# Editing a minibinder against a type-4 uracil-DNA glycosylase

Target, from a Candidatus Bathyarchaeota archaeon: MTEKLTKFKELNREIRGCRKCRLWLTRTHALPGEGNTSSKLILIAQAPGYTEDREGKMFIGPSGKKLDELFARVHIDREEIFMTNILRCMLPNYRRPRQDEINACTPYLDKEIELIHPKIIGTLGFVSARYIFKKYGIESELKFPYVCGKIFTVKDKKIIPLRHPAALLYNDSLQKEMIKNYGKLRKLLDSV

Starting binder, 63 residues: MELSYYQIFFLIMKAAEKYKDPKELRKAFRELAEKYKKEFDKYGIRADEKGNIDFENEDEIFN

In silico complex, binder last:
Amino acid sequence: MTEKLTKFKELNREIRGCRKCRLWLTRTHALPGEGNTSSKLILIAQAPGYTEDREGKMFIGPSGKKLDELFARVHIDREEIFMTNILRCMLPNYRRPRQDEINACTPYLDKEIELIHPKIIGTLGFVSARYIFKKYGIESELKFPYVCGKIFTVKDKKIIPLRHPAALLYNDSLQKEMIKNYGKLRKLLDSV
Amino acid sequence: MELSYYQIFFLIMKAAEKYKDPKELRKAFRELAEKYKKEFDKYGIRADEKGNIDFENEDEIFN
Repeated sequence: MTEKLTKFKELNREIRGCRKCRLWLTRTHALPGEGNTSSKLILIAQAPGYTEDREGKMFIGPSGKKLDELFARVHIDREEIFMTNILRCMLPNYRRPRQDEINACTPYLDKEIELIHPKIIGTLGFVSARYIFKKYGIESELKFPYVCGKIFTVKDKKIIPLRHPAALLYNDSLQKEMIKNYGKLRKLLDSV
Repeated sequence: MELSYYQIFFLIMKAAEKYKDPKELRKAFRELAEKYKKEFDKYGIRADEKGNIDFENEDEIFN
């Protein structure tokens, strides 16, 4: 077993038992990131939904099904990428995360990024985009949804903010725009 | 009683979890938009006749 895989096993154990913020009081499961730990691409969303929390698996709820539909349209396989969240624990009643919850949980994300060394970071939704823009010193105005689909280059990394797939749960008219922007993610993957 | 922006968003997402049939889901969205028209107008949340919901800016208002 490689040292990287050992470090991921240790990290995931820490995540699953984490009590660093109040969200452990309402979660069923804390969810580590999933997928290809050698991926050139990390996708970062906000937090587990209700279905993910109950079942202990990422991106299997209604939003995850919309994400799979987008992946099929743009020819991305879940198994070739790594997917994770800003928060590892469900937000009750779909409330926005609090800054102290983000501060407590993002060290896990930073470690995932460190271990994977991705060339491409895609953010799904405003919360993950805000964190990643701050982490990499991107000074561009973060105005959702205007910023979605723009590609930012920081040293040897490409960062692309995207609409969260949850938007397709309540607005079918966004489908064409989102397929176009997720297609840029496919193009970036092909270029590395 | 007037609902907050997040209470409206919560209702939309609960419907998305509840209704697996797209026709029933879009009907639920139209009913929510009619019932809470004052909140939709106040918060800039648009609803079309097909039951699509468009939240105005996704920028945080209270960050």

The site on the target includes an exposed loop at N93–P97, a mostly helical stretch at R163–S173, and a patch around F126 and L142–P145. The binder faces it with two helices, a strand and a C-terminal loop.

All structures and binding effects here are computed predictions, with no experimental measurement behind them. Each variant is compared with the parent, the best design up to that point.

## 1. F10I and D54H

F10I with D54H increases predicted affinity. In helix 1, F10 touches target N93 and Y94, while I10 keeps only Y94. On the strand, D54 grazes target N171, whereas H54 hydrogen-bonds to it. The pose also shifts, bringing binder K14 against target Y94 and binder E58 against target F144 and P145. This variant alone cannot apportion the gain, and it becomes the parent.

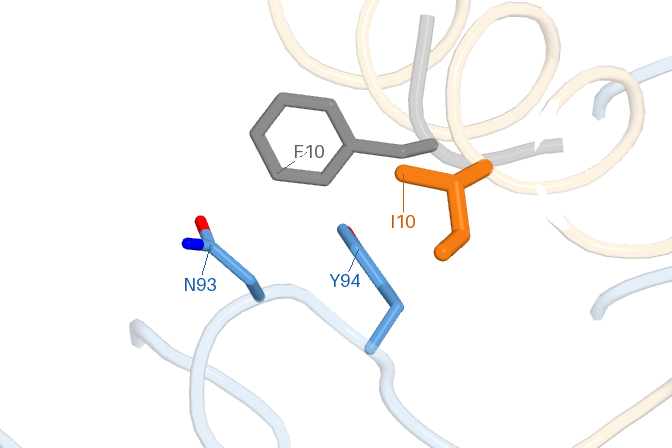
F10I near target N93 and Y94, with the old side chain gray, the new one orange and target residues blue. Only one of the repeated predictions is pictured each time, with dashes for its possible hydrogen bonds; the text goes by what most predictions agree on, which may be fewer bonds.

## 2. M13Y and F55M

Predicted affinity falls sharply with M13Y and F55M. In the parent, M13 in helix 1 lies against target Y94 and Y170, and F55 on the strand also meets Y170. The variant cannot be placed reliably on the target. A rigid ring at 13 may crowd the tyrosines, or losing the ring at 55 may undermine the surface holding Y170.

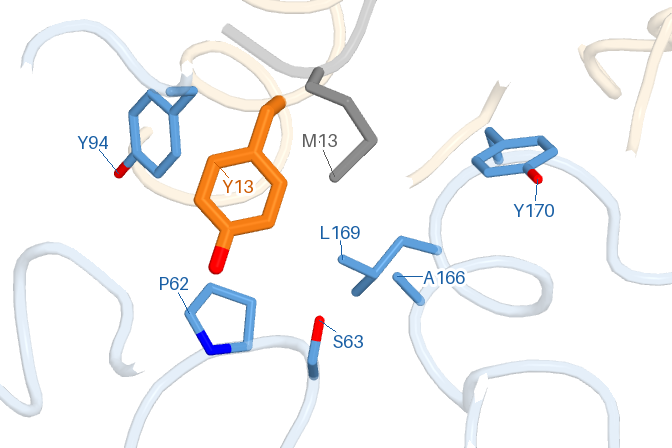
M13Y with target Y94, L169 and Y170.

## 3. Y6I and E60G

Together, Y6I and E60G decrease predicted affinity. Y6 in helix 1 hydrogen-bonds to the backbone of target Y94 and rests against R95 and R96. Isoleucine has no hydroxyl and reaches only R96. In the loop, G60 keeps its backbone hydrogen bond to target R96, but loses the negative charge and probably adds flexibility. Either edit could be responsible.

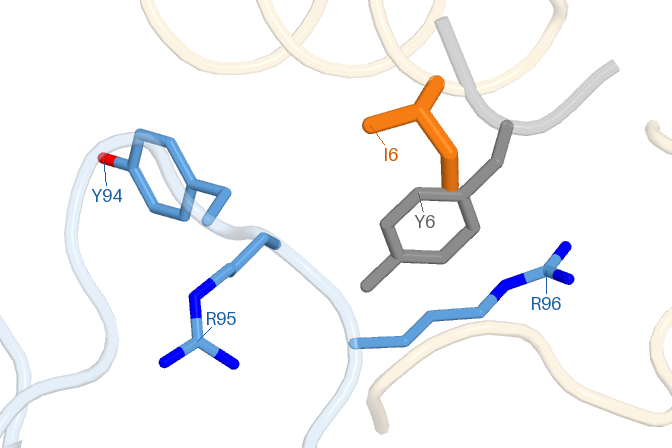
Y6I beside target Y94, R95 and R96.

## 4. I12W

I12W causes a large decrease in predicted affinity. I12 sits in helix 1 against target Y170, and with tryptophan there, no dependable binding arrangement emerges. The indole is plausibly too bulky for the space beside that ring.

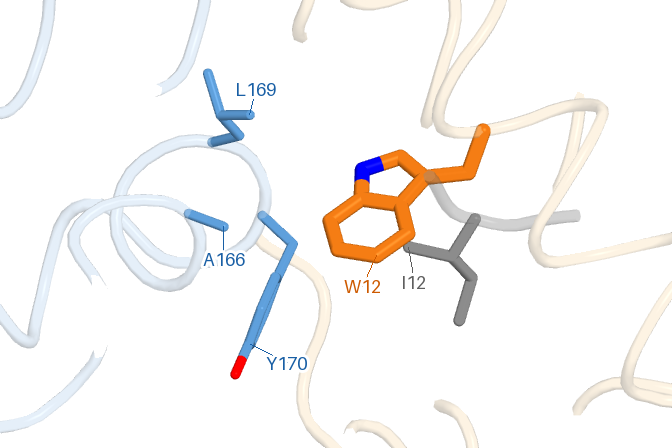
I12W near target A166, L169 and Y170.

## 5. I10F

Reverting position 10 with I10F leaves predicted affinity essentially unchanged. Phenylalanine regains target N93 alongside Y94, while binder I12 and M13 lose touch with target Y170. Either hydrophobic residue seems acceptable here, which points to D54H as the likelier source of the gain in variant 1. The parent retains I10.

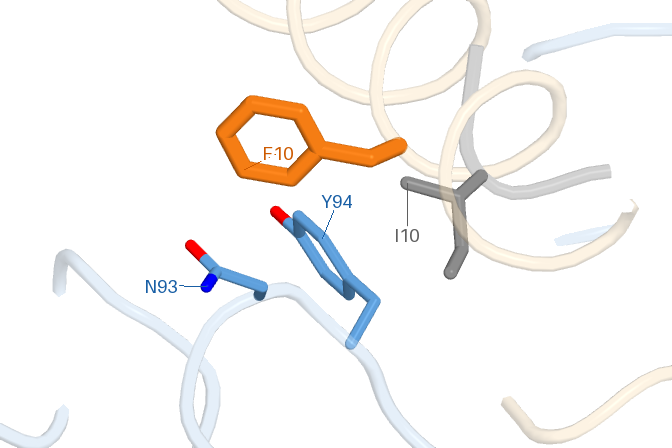
I10F next to target N93 and Y94.

## 6. Y6D and E17L

Predicted affinity increases with Y6D and E17L, both in helix 1. D6 trades the tyrosine's hydrogen bond and packing for a salt bridge to target R96, which binder E60 now also pairs with. L17 gives up the glutamate's hydrogen bond to target Y94 but stays against P62 and Y94, rings that suit a nonpolar neighbor.

Either edit may contribute, and the gain comes even though binder H54 loses its bond to target N171. Both are carried into the new parent.

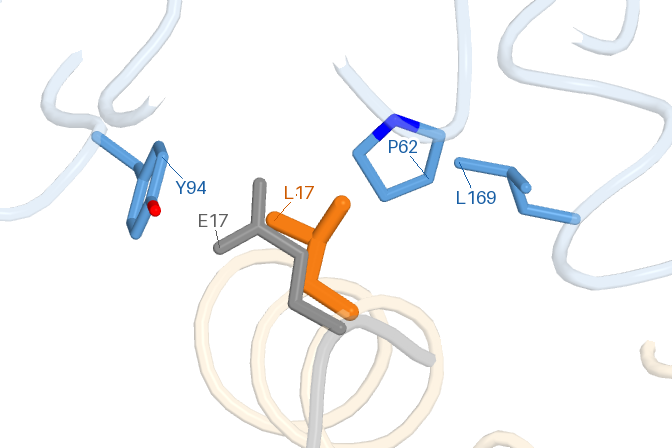
E17L with target P62, Y94 and L169.

## 7. F29L and F62G

The pair F29L and F62G lowers predicted affinity steeply. In helix 2, L29 still touches target Y170, as F29 does. In the loop, F62 lies along target R95, R96 and P97 and makes a backbone hydrogen bond to Q46, whereas G62 only skims that surface. Losing this ring may loosen the loop, though a cost from F29L cannot be excluded.

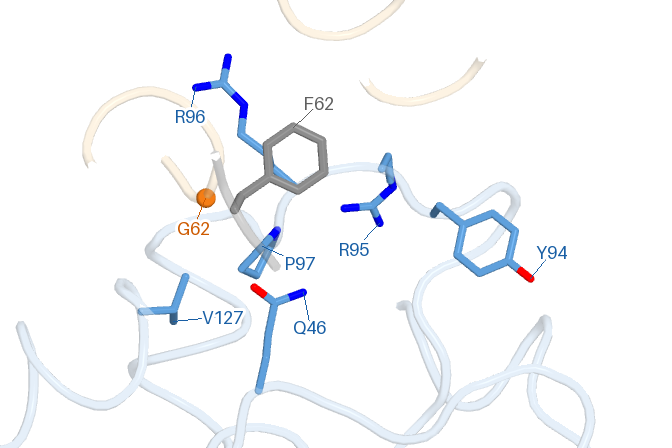
F62G near target Q46, R95, R96 and P97.

## 8. I53M

With I53M, predicted affinity decreases. Both residues rest against target Y170 and form backbone hydrogen bonds with Y170 and N171, so the contacts do not explain the loss. One possibility is that β-branched isoleucine steadies the strand better than flexible methionine.

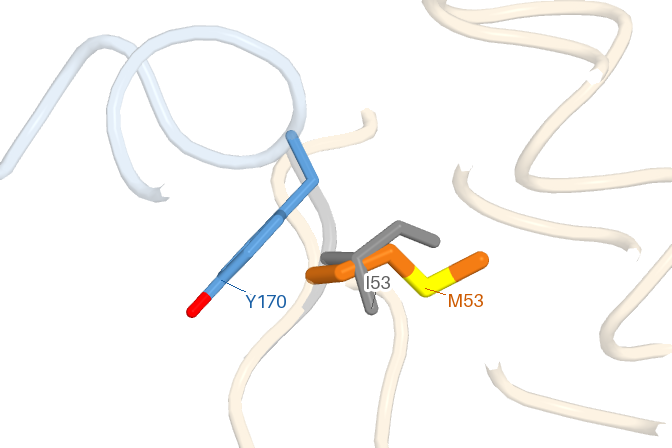
I53M against target Y170.

## 9. N57D

N57D brings a large drop in predicted affinity. Neither side chain at this loop position contacts the target consistently. Farther along, however, binder E60 loses its backbone bond to target R96, and binder F62 leaves target R95 and R96. An extra negative charge just before binder E58, D59 and E60 may distort the loop.

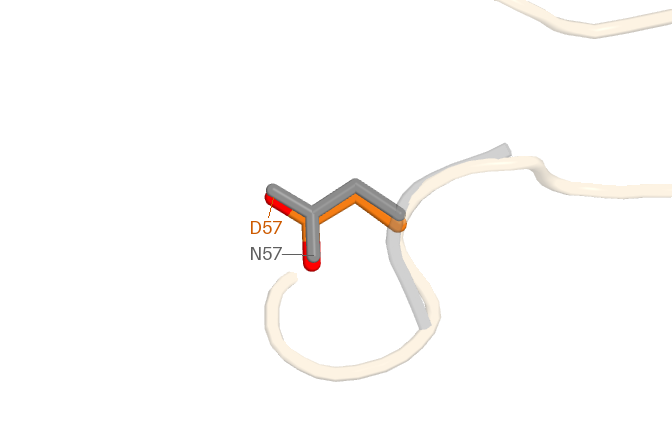
N57D, with no target residue close enough to be drawn.

## 10. D59E

Lengthening the loop aspartate by D59E decreases predicted affinity. D59 nestles against target F126 and K143 and hydrogen-bonds to the backbone of F144. E59 retains only the F126 contact. Since the charge is the same, the shorter reach probably matters for positioning the carboxylate.

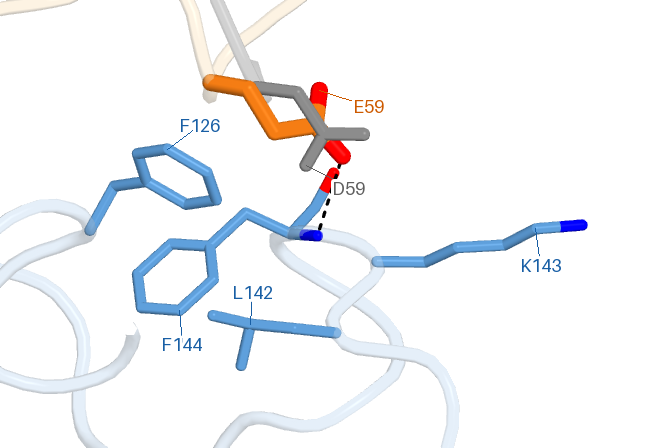
D59E with target F126, K143 and F144.

## 11. D59Y

At the same position, D59Y decreases predicted affinity markedly. The ring meets target F126 and F144, but the backbone hydrogen bond and the K143 contact are gone. Binder E58 and F62 also lose some packing. Like D59E, this suggests that a short polar anchor fits here better than a larger side chain.

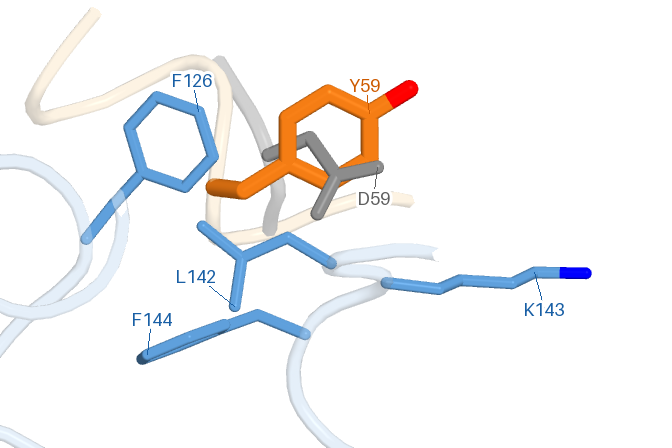
D59Y among target F126, K143 and F144.

## 12. F55L

Predicted affinity is much lower after F55L. Leucine still touches target Y170, but binder E58 and D59 lose their hold on target K143 and F144, while binder F62 picks up target F126 and V127. The aromatic ring may both brace Y170 and position the following loop. That reading also fits variant 2, which includes F55M.

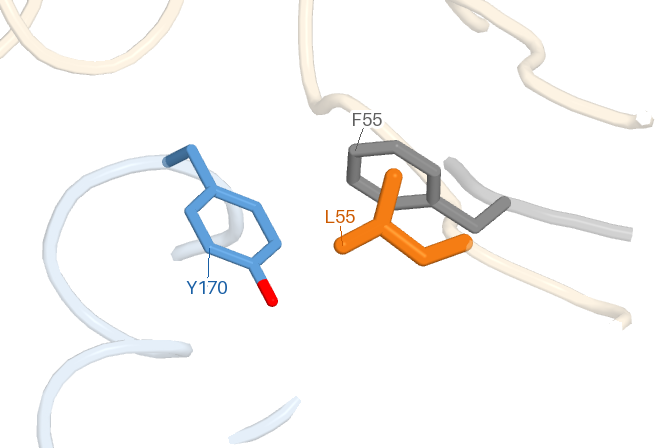
F55L beside target Y170.

## 13. F29I

F29I decreases predicted affinity. F29 extends from helix 2 to target Y170, a contact the shorter isoleucine does not maintain. Phenylalanine probably fills this space best, consistent with variant 7, although leucine there still reaches the tyrosine.

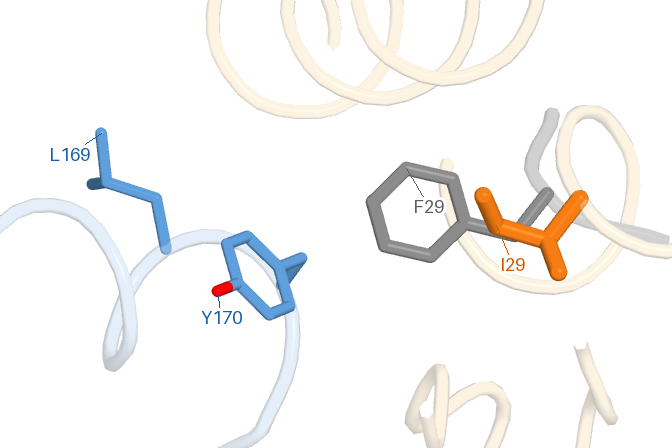
F29I near target L169 and Y170.

## 14. L17Y and I61R

Combining L17Y with I61R reduces predicted affinity. Y17 keeps target P62 and Y94 and adds L169. In the loop, I61 only brushes target F126 and Y170, while R61 presses its positive charge close to target R96. Binder E60 also loses its backbone bond to that arginine. Repulsion is a plausible cause, but the edits are not tested separately.

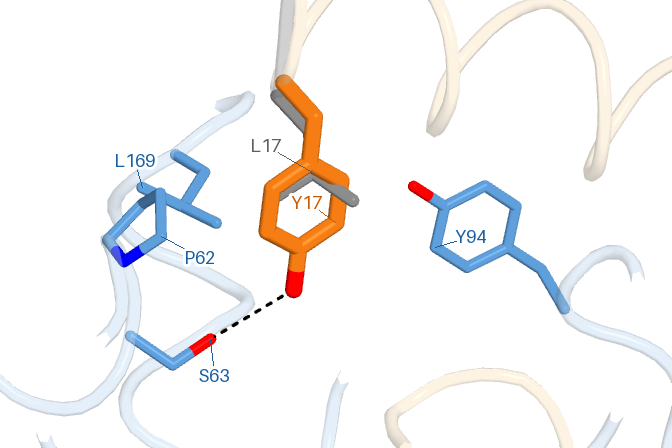
L17Y with target P62, Y94 and L169.

## 15. M13K

M13K produces a large increase in predicted affinity. In this parent, M13 contacts only target Y170. K13 preserves that contact and adds a hydrogen bond to the backbone of target Y94. Binder F9 and A16 also close in on Y170, and binder R26 forms a salt bridge with target D172.

Lysine's slender chain can lie along a ring while its amine reaches a carbonyl, which may explain why it suits a position where tyrosine perhaps crowds. The edit is kept.

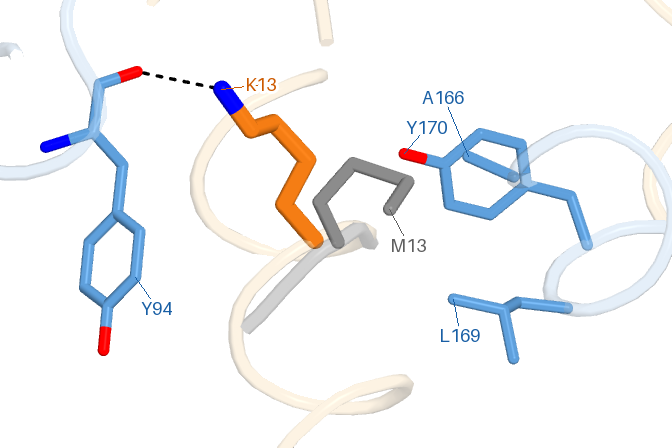
M13K with target Y94, L169 and Y170.

## The resulting design

Variant 15 is the best overall, carrying Y6D, F10I, M13K, E17L and D54H. Its interface is modelled with confidence, and its predicted affinity is far above that of the starting binder.

Final binder: MELSYDQIFILIKKAALKYKDPKELRKAFRELAEKYKKEFDKYGIRADEKGNIHFENEDEIFN

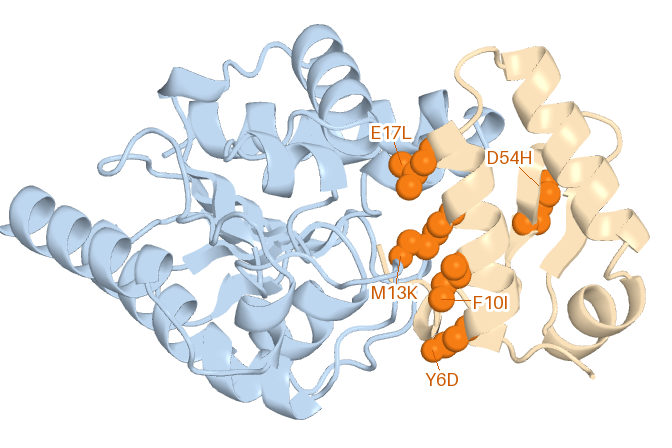
The final complex, with the target pale blue, the binder pale orange and side chains that differ from the start as orange spheres.

## What the predictions favor at this site

The predictions favor a close-fitting hydrophobic enclosure for target Y170, built from binder F9, I12, A16, F29, I53 and F55. Aromatic rings are preferred at 29 and 55, and isoleucine at 12 and 53, where the strand also hydrogen-bonds to the target backbone. Lysine at 13 links Y170 to the backbone of target Y94. The Y94 ring accepts isoleucine or phenylalanine at binder position 10 and leucine at 17.

Around this center, the favored design pairs opposite charges: binder D6 and E60 with target R96, binder E58 with target R163, and binder R26 with target D172. The binder loop does best with neutral N57, a short aspartate at 59 for target K143 and F144, and probably F62 along target R95 and R96.

The predictions argue against tryptophan at 12, methionine at 53, smaller aliphatic replacements at 29 or 55, aspartate at 57 and larger residues at 59. On the weaker evidence of paired edits, they also disfavor tyrosine at 13, glycine at 60 or 62, and a positive charge at 61 beside target R96.